User: A lysine on a helix sits at the heart of this site, on a DUF4242 domain-containing protein from unclassified Chloroflexota. How does the starting nanobody meet it?

Target: MPSFLAETYLARPGKARLRSAQRARGAAKKLAEHGTRIRFVRSIYVPNDEICFLVFDAISADAVEDACARAGIRFERVVEAVESPLPTSRTVPTFRHNSPVGERRRR

Nanobody: QVQLVESGGGLVQSGDSLRLSCTASGRDIDDWFLGWYRQAPGKRRELVADIFFPGGPFYADSVKGRFTISRDNTKDTVYLQMNSLKPEDTAVYYCNALDVVTGKEYWGKGTQVTVSS

Here is the predicted structure of the unmutated complex.
Amino acid sequence: MPSFLAETYLARPGKARLRSAQRARGAAKKLAEHGTRIRFVRSIYVPNDEICFLVFDAISADAVEDACARAGIRFERVVEAVESPLPTSRTVPTFRHNSPVGERRRR
Amino acid sequence: QVQLVESGGGLVQSGDSLRLSCTASGRDIDDWFLGWYRQAPGKRRELVADIFFPGGPFYADSVKGRFTISRDNTKDTVYLQMNSLKPEDTAVYYCNALDVVTGKEYWGKGTQVTVSS
């Protein structure tokens, strides 16, 4: 499944940050039980920008937007993201091409 | 320890209304997804409606416009108002609660709703 970031604005960290992550996880769980392919991965808070990124693995950006709506989370945008693992043995991974409108999935 | 107790099921005629109630005991449910599922004989359990404050309620397409989910935080109770009931609504209705803090999910024992023609 592709990874997505839901970019949210969160001026006051602490309980609010933890609650947002818990809500996102709960919403993703409920959607998954209803047949939507989605999983909450983690949240990443950027204090200086007051931005919380909610990371999901999902079938689509629409699924992530639905999870946020059900969790009562307002987002600025949802974008596809690609993680680049650090090589452990200098093996060169196959590069995957994701377009900004990319609907292609590889097996 | 959390227990969910449903009530309000019964036998009604097509076109009638029923109101289901589910009361949680043992803990506050302020940060919980609360919902109703149903299972007809020979079918998989399906979502009917759920609600999570501050998000809006969500409904299965088959019940939109006929059913309304609501909650009363002072009574730790979630309701399902079922209007314009049809025979295909016949099922055991289960209350469900998901604690977002722990990720634990709780189910009631169910209440039978039977809608005759």

Expert: That lysine, K30, hydrogen-bonds to the binder's Y37 and N96 and forms a salt bridge with its E105. The binder's F33 and L98 lie against the same helix, while CDR2 reaches target R70 and A71. Numbering is sequential along each chain. Nothing here is measured in a lab: the structures are predicted, and each effect is judged from the computed interface.

User: What does P57T+V100I+V101A do?

Expert: It is expected to be a stronger binder and becomes the parent sequence, the baseline for further mutations. In CDR3, the longer I100 reaches target R23 as well as Q22, while A101 lets go of Q22. Both keep their backbone hydrogen bonds to target R25. Position 57 in CDR2 makes no lasting contact either way. No single mutation can take the credit.

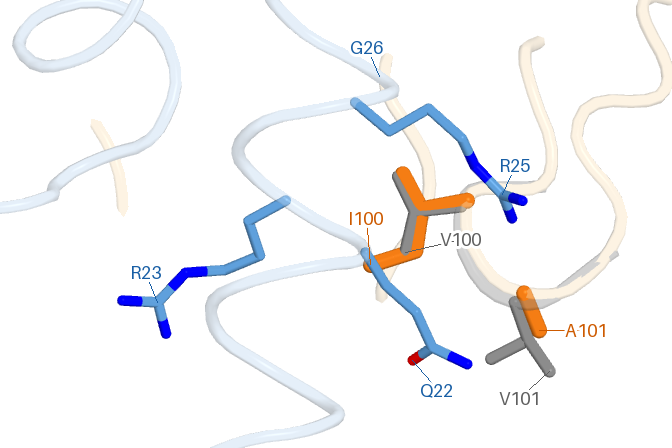
V100I+V101A near target Q22, R23 and R25, with old side chains gray, new ones orange and target residues blue. Only one of the repeated predictions is pictured each time, with dashes for its possible hydrogen bonds; a bond that most other predictions lack is treated as absent in the text.

User: And F33T+F58E+I100Q?

Expert: A much weaker binder is expected, with no reliable placement on the target. Polar groups replace the hydrophobic ones covering target G26 and A27 (F33, CDR1), R70 (F58, CDR2) and Q22 (I100), which probably removes too much packing.

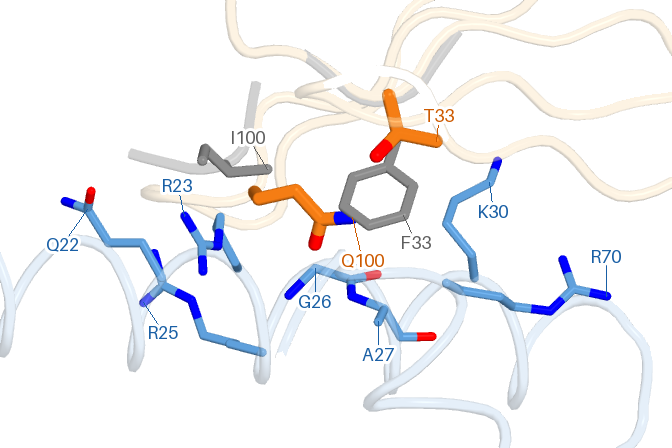
I100Q+F33T overlaid on the earlier pose, near target Q22, G26 and K30.

User: What about F52E+G55Q+I100Y?

Expert: This design is expected to be a far weaker binder. In the parent sequence, CDR2's F52 rests on target A71, G55 grazes G72, and I100 lies along Q22 and R23. The variant has no dependable pose, so its contacts cannot identify the cause.

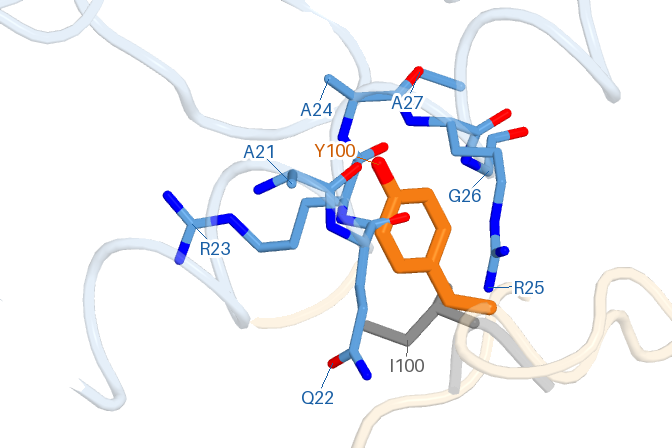
I100Y overlaid on the earlier pose, near target Q22, R23 and R25.

User: A101D?

Expert: Predicted binding is about the same. D101 adds a salt bridge to target R19 and a hydrogen bond to Q22, but binder I100 loses target R23. The cost of pulling charges from water may also offset the gains. A101 stays.

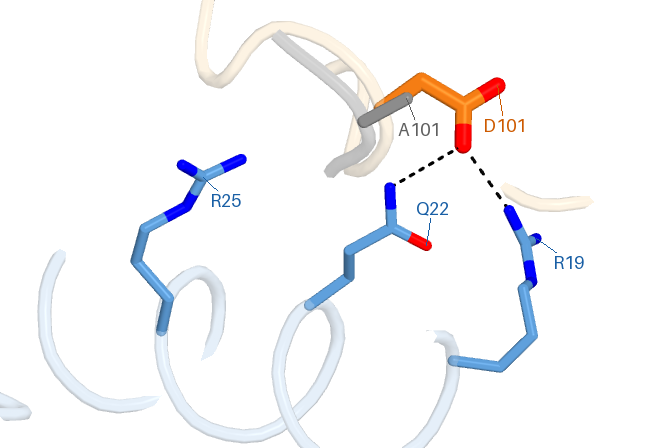
A101D with target R19, Q22 and R25.

User: How does D50G+F58Y+L98T fare?

Expert: It is expected to be a much weaker binder, and its placement is uncertain. It removes the salt bridge from CDR2's D50 to target R70, adds a hydroxyl at 58, and shortens CDR3's L98, which covers target G26, K29 and K30. Their effects cannot be separated.

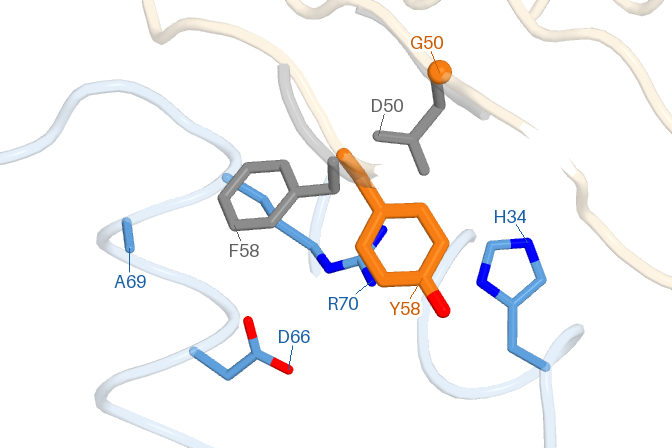
F58Y+D50G overlaid on the earlier pose, near target H34, A69 and R70.

User: F58P?

Expert: Expected binding hardly changes. Proline keeps contact with target R70 and loses A69, suggesting the aromatic ring is dispensable here. The mutation is not kept.

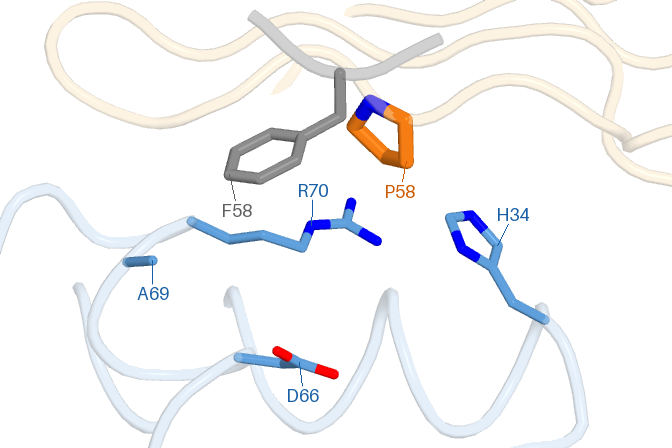
F58P with target A69 and R70.

User: What about F52E alone?

Expert: A far weaker binder is expected, with no trustworthy pose. The ring that rests on target A71 becomes a carboxylate. Despite the arginines nearby, this spot seems to need a nonpolar group.

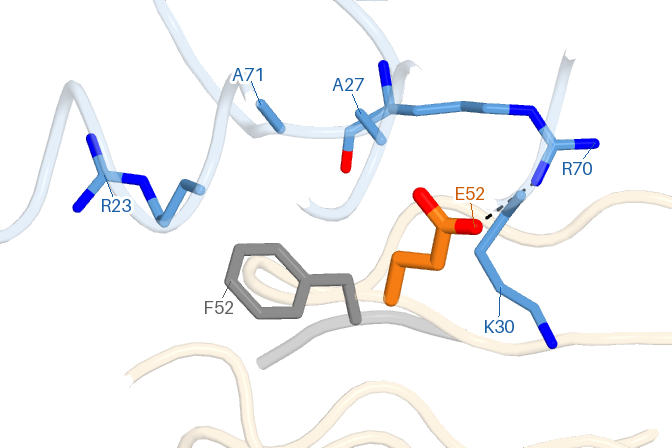
F52E with target R23, R70 and A71.

User: And F52L?

Expert: It is expected to bind about as well. Leucine holds target A71 and adds R23, so hydrophobic bulk appears sufficient without a ring. The parent sequence keeps F52.

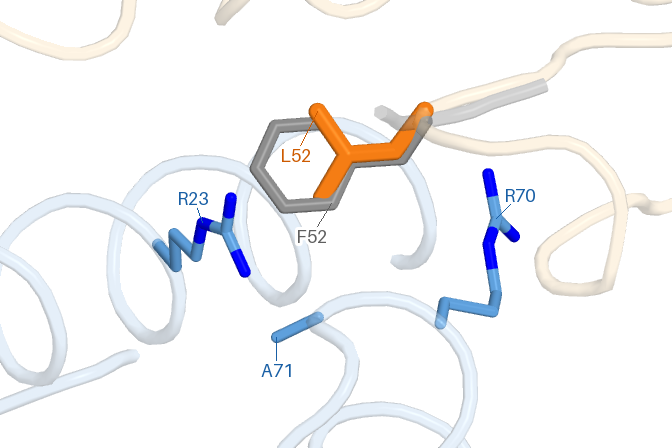
F52L with target R23, R70 and A71.

User: N96Y?

Expert: This is expected to be a weaker binder. N96 in CDR3 hydrogen-bonds to target K30, and the bulkier tyrosine may not fit there, though its pose is too uncertain to tell.

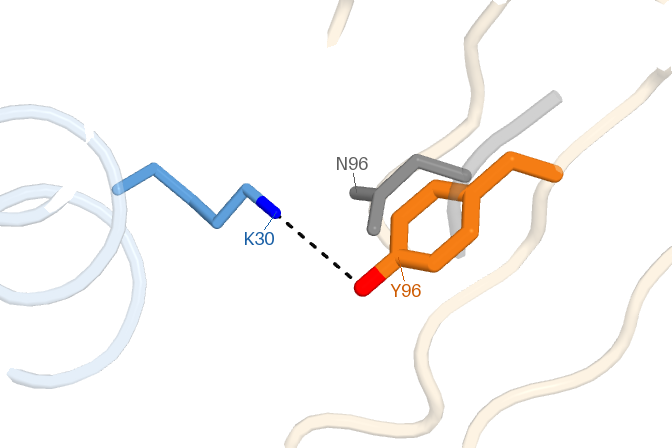
N96Y with target K30.

User: What does D50Y do?

Expert: It is expected to be a stronger binder and becomes the parent sequence. Position 50 trades its salt bridge with target R70 for packing against K30. Binder F33, F52 and P54 gain contacts with target R23, A27 and G72, respectively. Lysine has a long hydrocarbon stem, and covering it may be worth more than the charge pair.

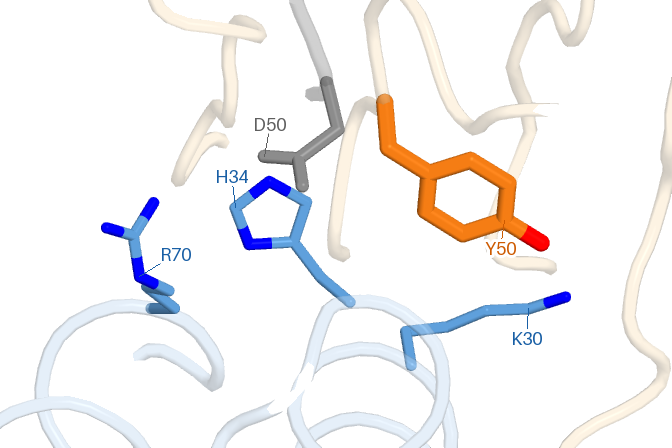
D50Y with target K30, H34 and R70.

User: F52Y+F58Y+T102I?

Expert: A weaker binder is expected. Y52 adds a hydrogen bond to target R70, but Y58 loses target H34, and position 102 in CDR3 still only grazes R25. Hydrogen bonds from binder Y37 to target E33 and from T57's backbone to R70 disappear. The hydroxyls may disturb the fit, but neither is tested alone.

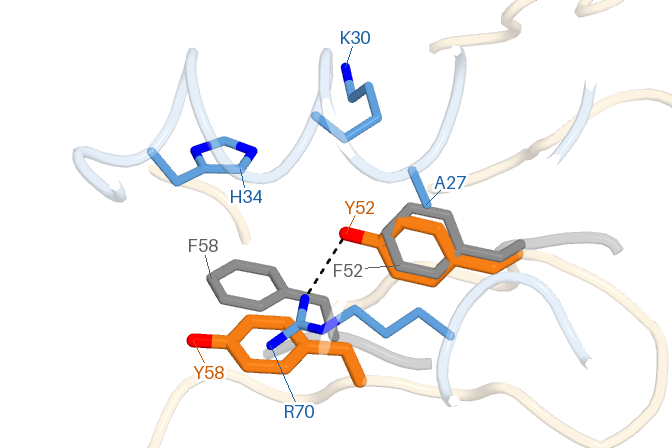
F52Y+F58Y with target A27, K30, H34 and R70.

User: And F53Y?

Expert: Predicted binding stays level. This CDR2 position goes from brushing target R23 and A71 to resting on R23, apparently to little effect. F53 remains.

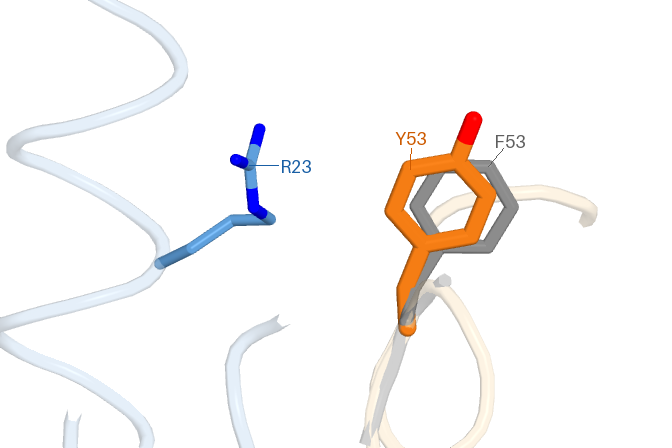
F53Y with target R23.

User: What about F58I?

Expert: This design is expected to be a stronger binder and is the new parent sequence. Where phenylalanine touches target H34 and R70, isoleucine nestles against K30, L31 and H34, and binder Y59 gains a backbone hydrogen bond to H34. The compact, branched side chain plausibly fits closer to the helix.

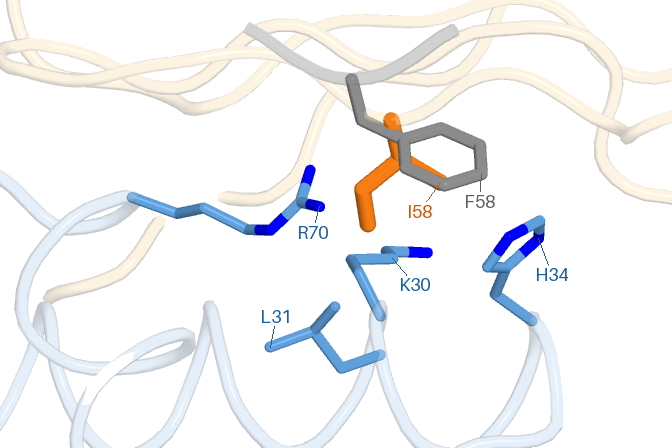
F58I with target K30, L31, H34 and R70.

User: Y50I?

Expert: A comparable binder is expected, so Y50 stays. I50 scarcely reaches target K30, and I58 loses K30 and L31. In possible compensation, binder L47 meets target H34 and G55's backbone bonds to R70. The earlier gain at 50 may therefore reflect replacing aspartate with something hydrophobic, more than the ring itself.

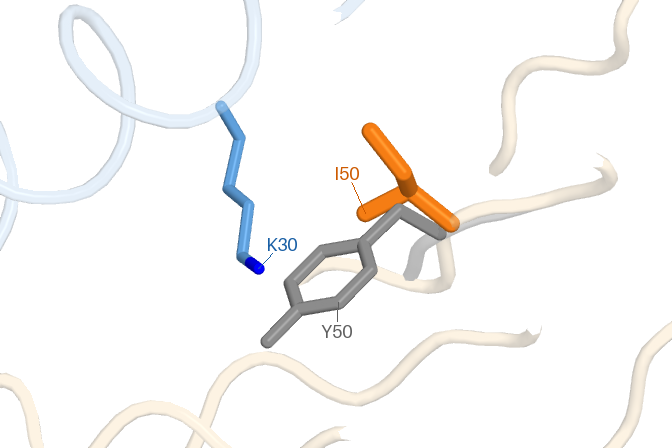
Y50I with target K30.

User: How about I58P+G103A+E105R?

Expert: It is expected to be a much weaker binder, with no settled pose. I58's fit against the helix is given up, and CDR3's G103 gains a methyl near target R25 and K29. E105, also in CDR3, pairs with target K29 and K30, so arginine there probably repels them, though that mutation is not isolated.

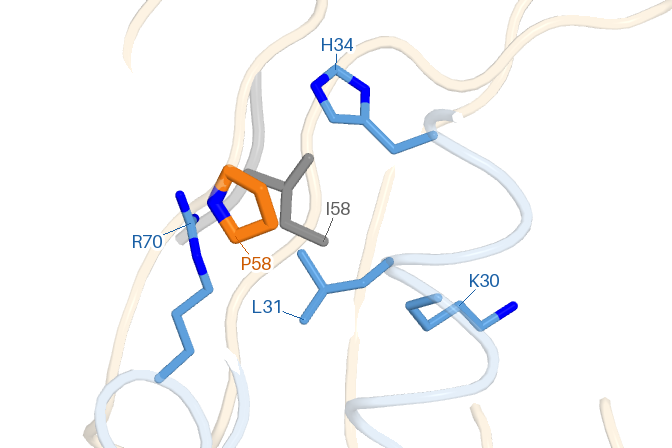
I58P overlaid on the earlier pose, near target K30, L31 and H34.

User: F33N+T102I+E105A?

Expert: Here a far weaker binder is expected, and it cannot be placed reliably. T102 only skims target R25, so the likelier causes are losing F33's ring over target R23, G26 and A27 and losing E105's salt bridges.

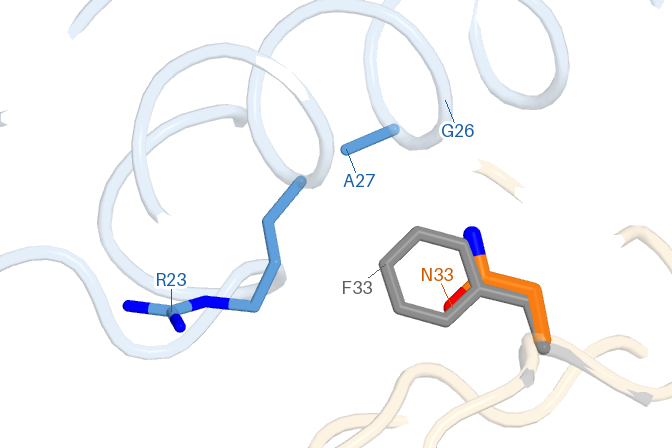
F33N overlaid on the earlier pose, near target R23, G26 and A27.

User: What does E105D do?

Expert: Expected binding is essentially unchanged. The shorter acid still pairs with target K29 and K30, and binder G103 gains a backbone hydrogen bond to K29. Charge seems to matter more than length. The parent sequence stands.

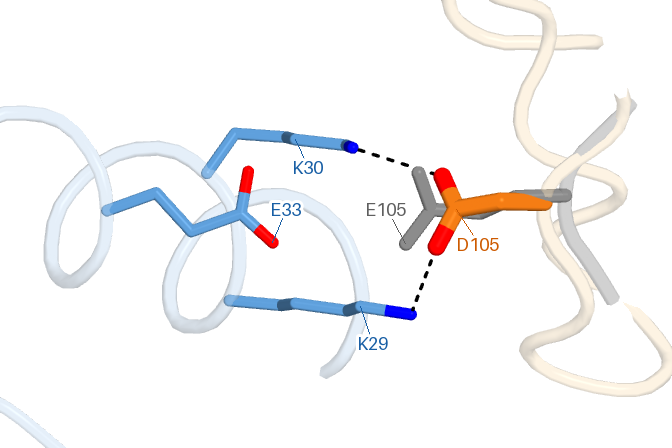
E105D with target K29, K30 and E33.

User: G55N?

Expert: It is predicted to bind similarly and is not adopted. Glycine lightly brushes target A69 through G72, and asparagine finds no consistent partner, so little seems at stake.

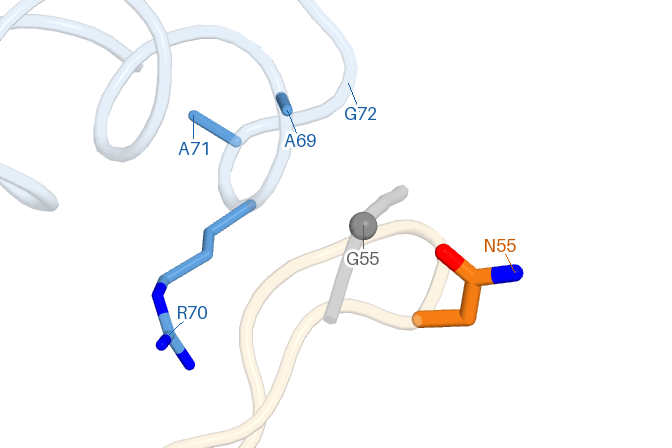
G55N with target A69, R70, A71 and G72.

User: And F52L+F53V+E105D?

Expert: This is expected to be a stronger binder and is carried forward. L52 retains target A27, K30 and R70, V53 settles on A71 instead of grazing R23, and D105 keeps the salt bridges. Binder L98 and G103 gain contacts with target K29, while F33 loses A27. F52L and E105D are each neutral alone in earlier parent sequences, but F53V is never isolated, so the gain belongs to the combination.

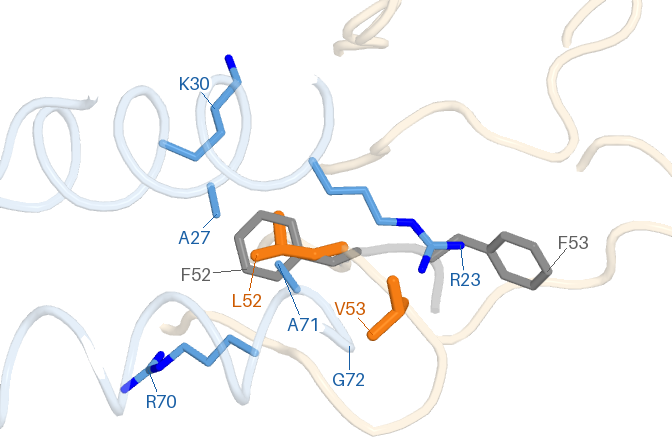
F52L+F53V with target R23, A27, K30, R70 and A71.

User: Which design is best overall?

Expert: That last one, which is expected to be a much stronger binder than the start and has a confidently predicted interface. It carries D50Y+F52L+F53V+P57T+F58I+V100I+V101A+E105D.

Final sequence: QVQLVESGGGLVQSGDSLRLSCTASGRDIDDWFLGWYRQAPGKRRELVAYILVPGGTIYADSVKGRFTISRDNTKDTVYLQMNSLKPEDTAVYYCNALDIATGKDYWGKGTQVTVSS

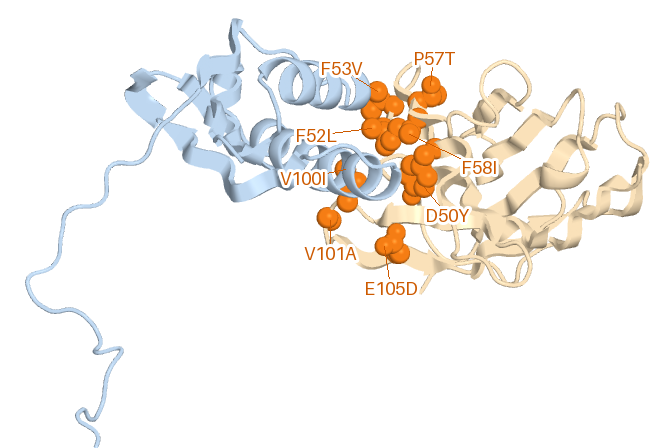
The final complex, with the target pale blue, the binder pale orange and side chains that differ from the start as orange spheres.

User: So what does this target want from a binder?

Expert: The predictions favor surrounding target K30 with nonpolar packing for its stem and polar partners for its charge. On the binder, that means tyrosine or isoleucine at 50, leucine or phenylalanine at 52 and isoleucine at 58, alongside Y37, N96 and an acid at 105. Hydrophobic F33, L98 and I100 cover the helix and V53 meets target A71, though their support comes from combined mutations. CDR3's backbone holds target R25 and K29.

The predictions disfavor glutamate at 52 and tyrosine at 96, as well as combinations that make the hydrophobic positions polar or remove the acid at 105. Extra salt bridges at the edge, as with A101D, bring no clear predicted gain.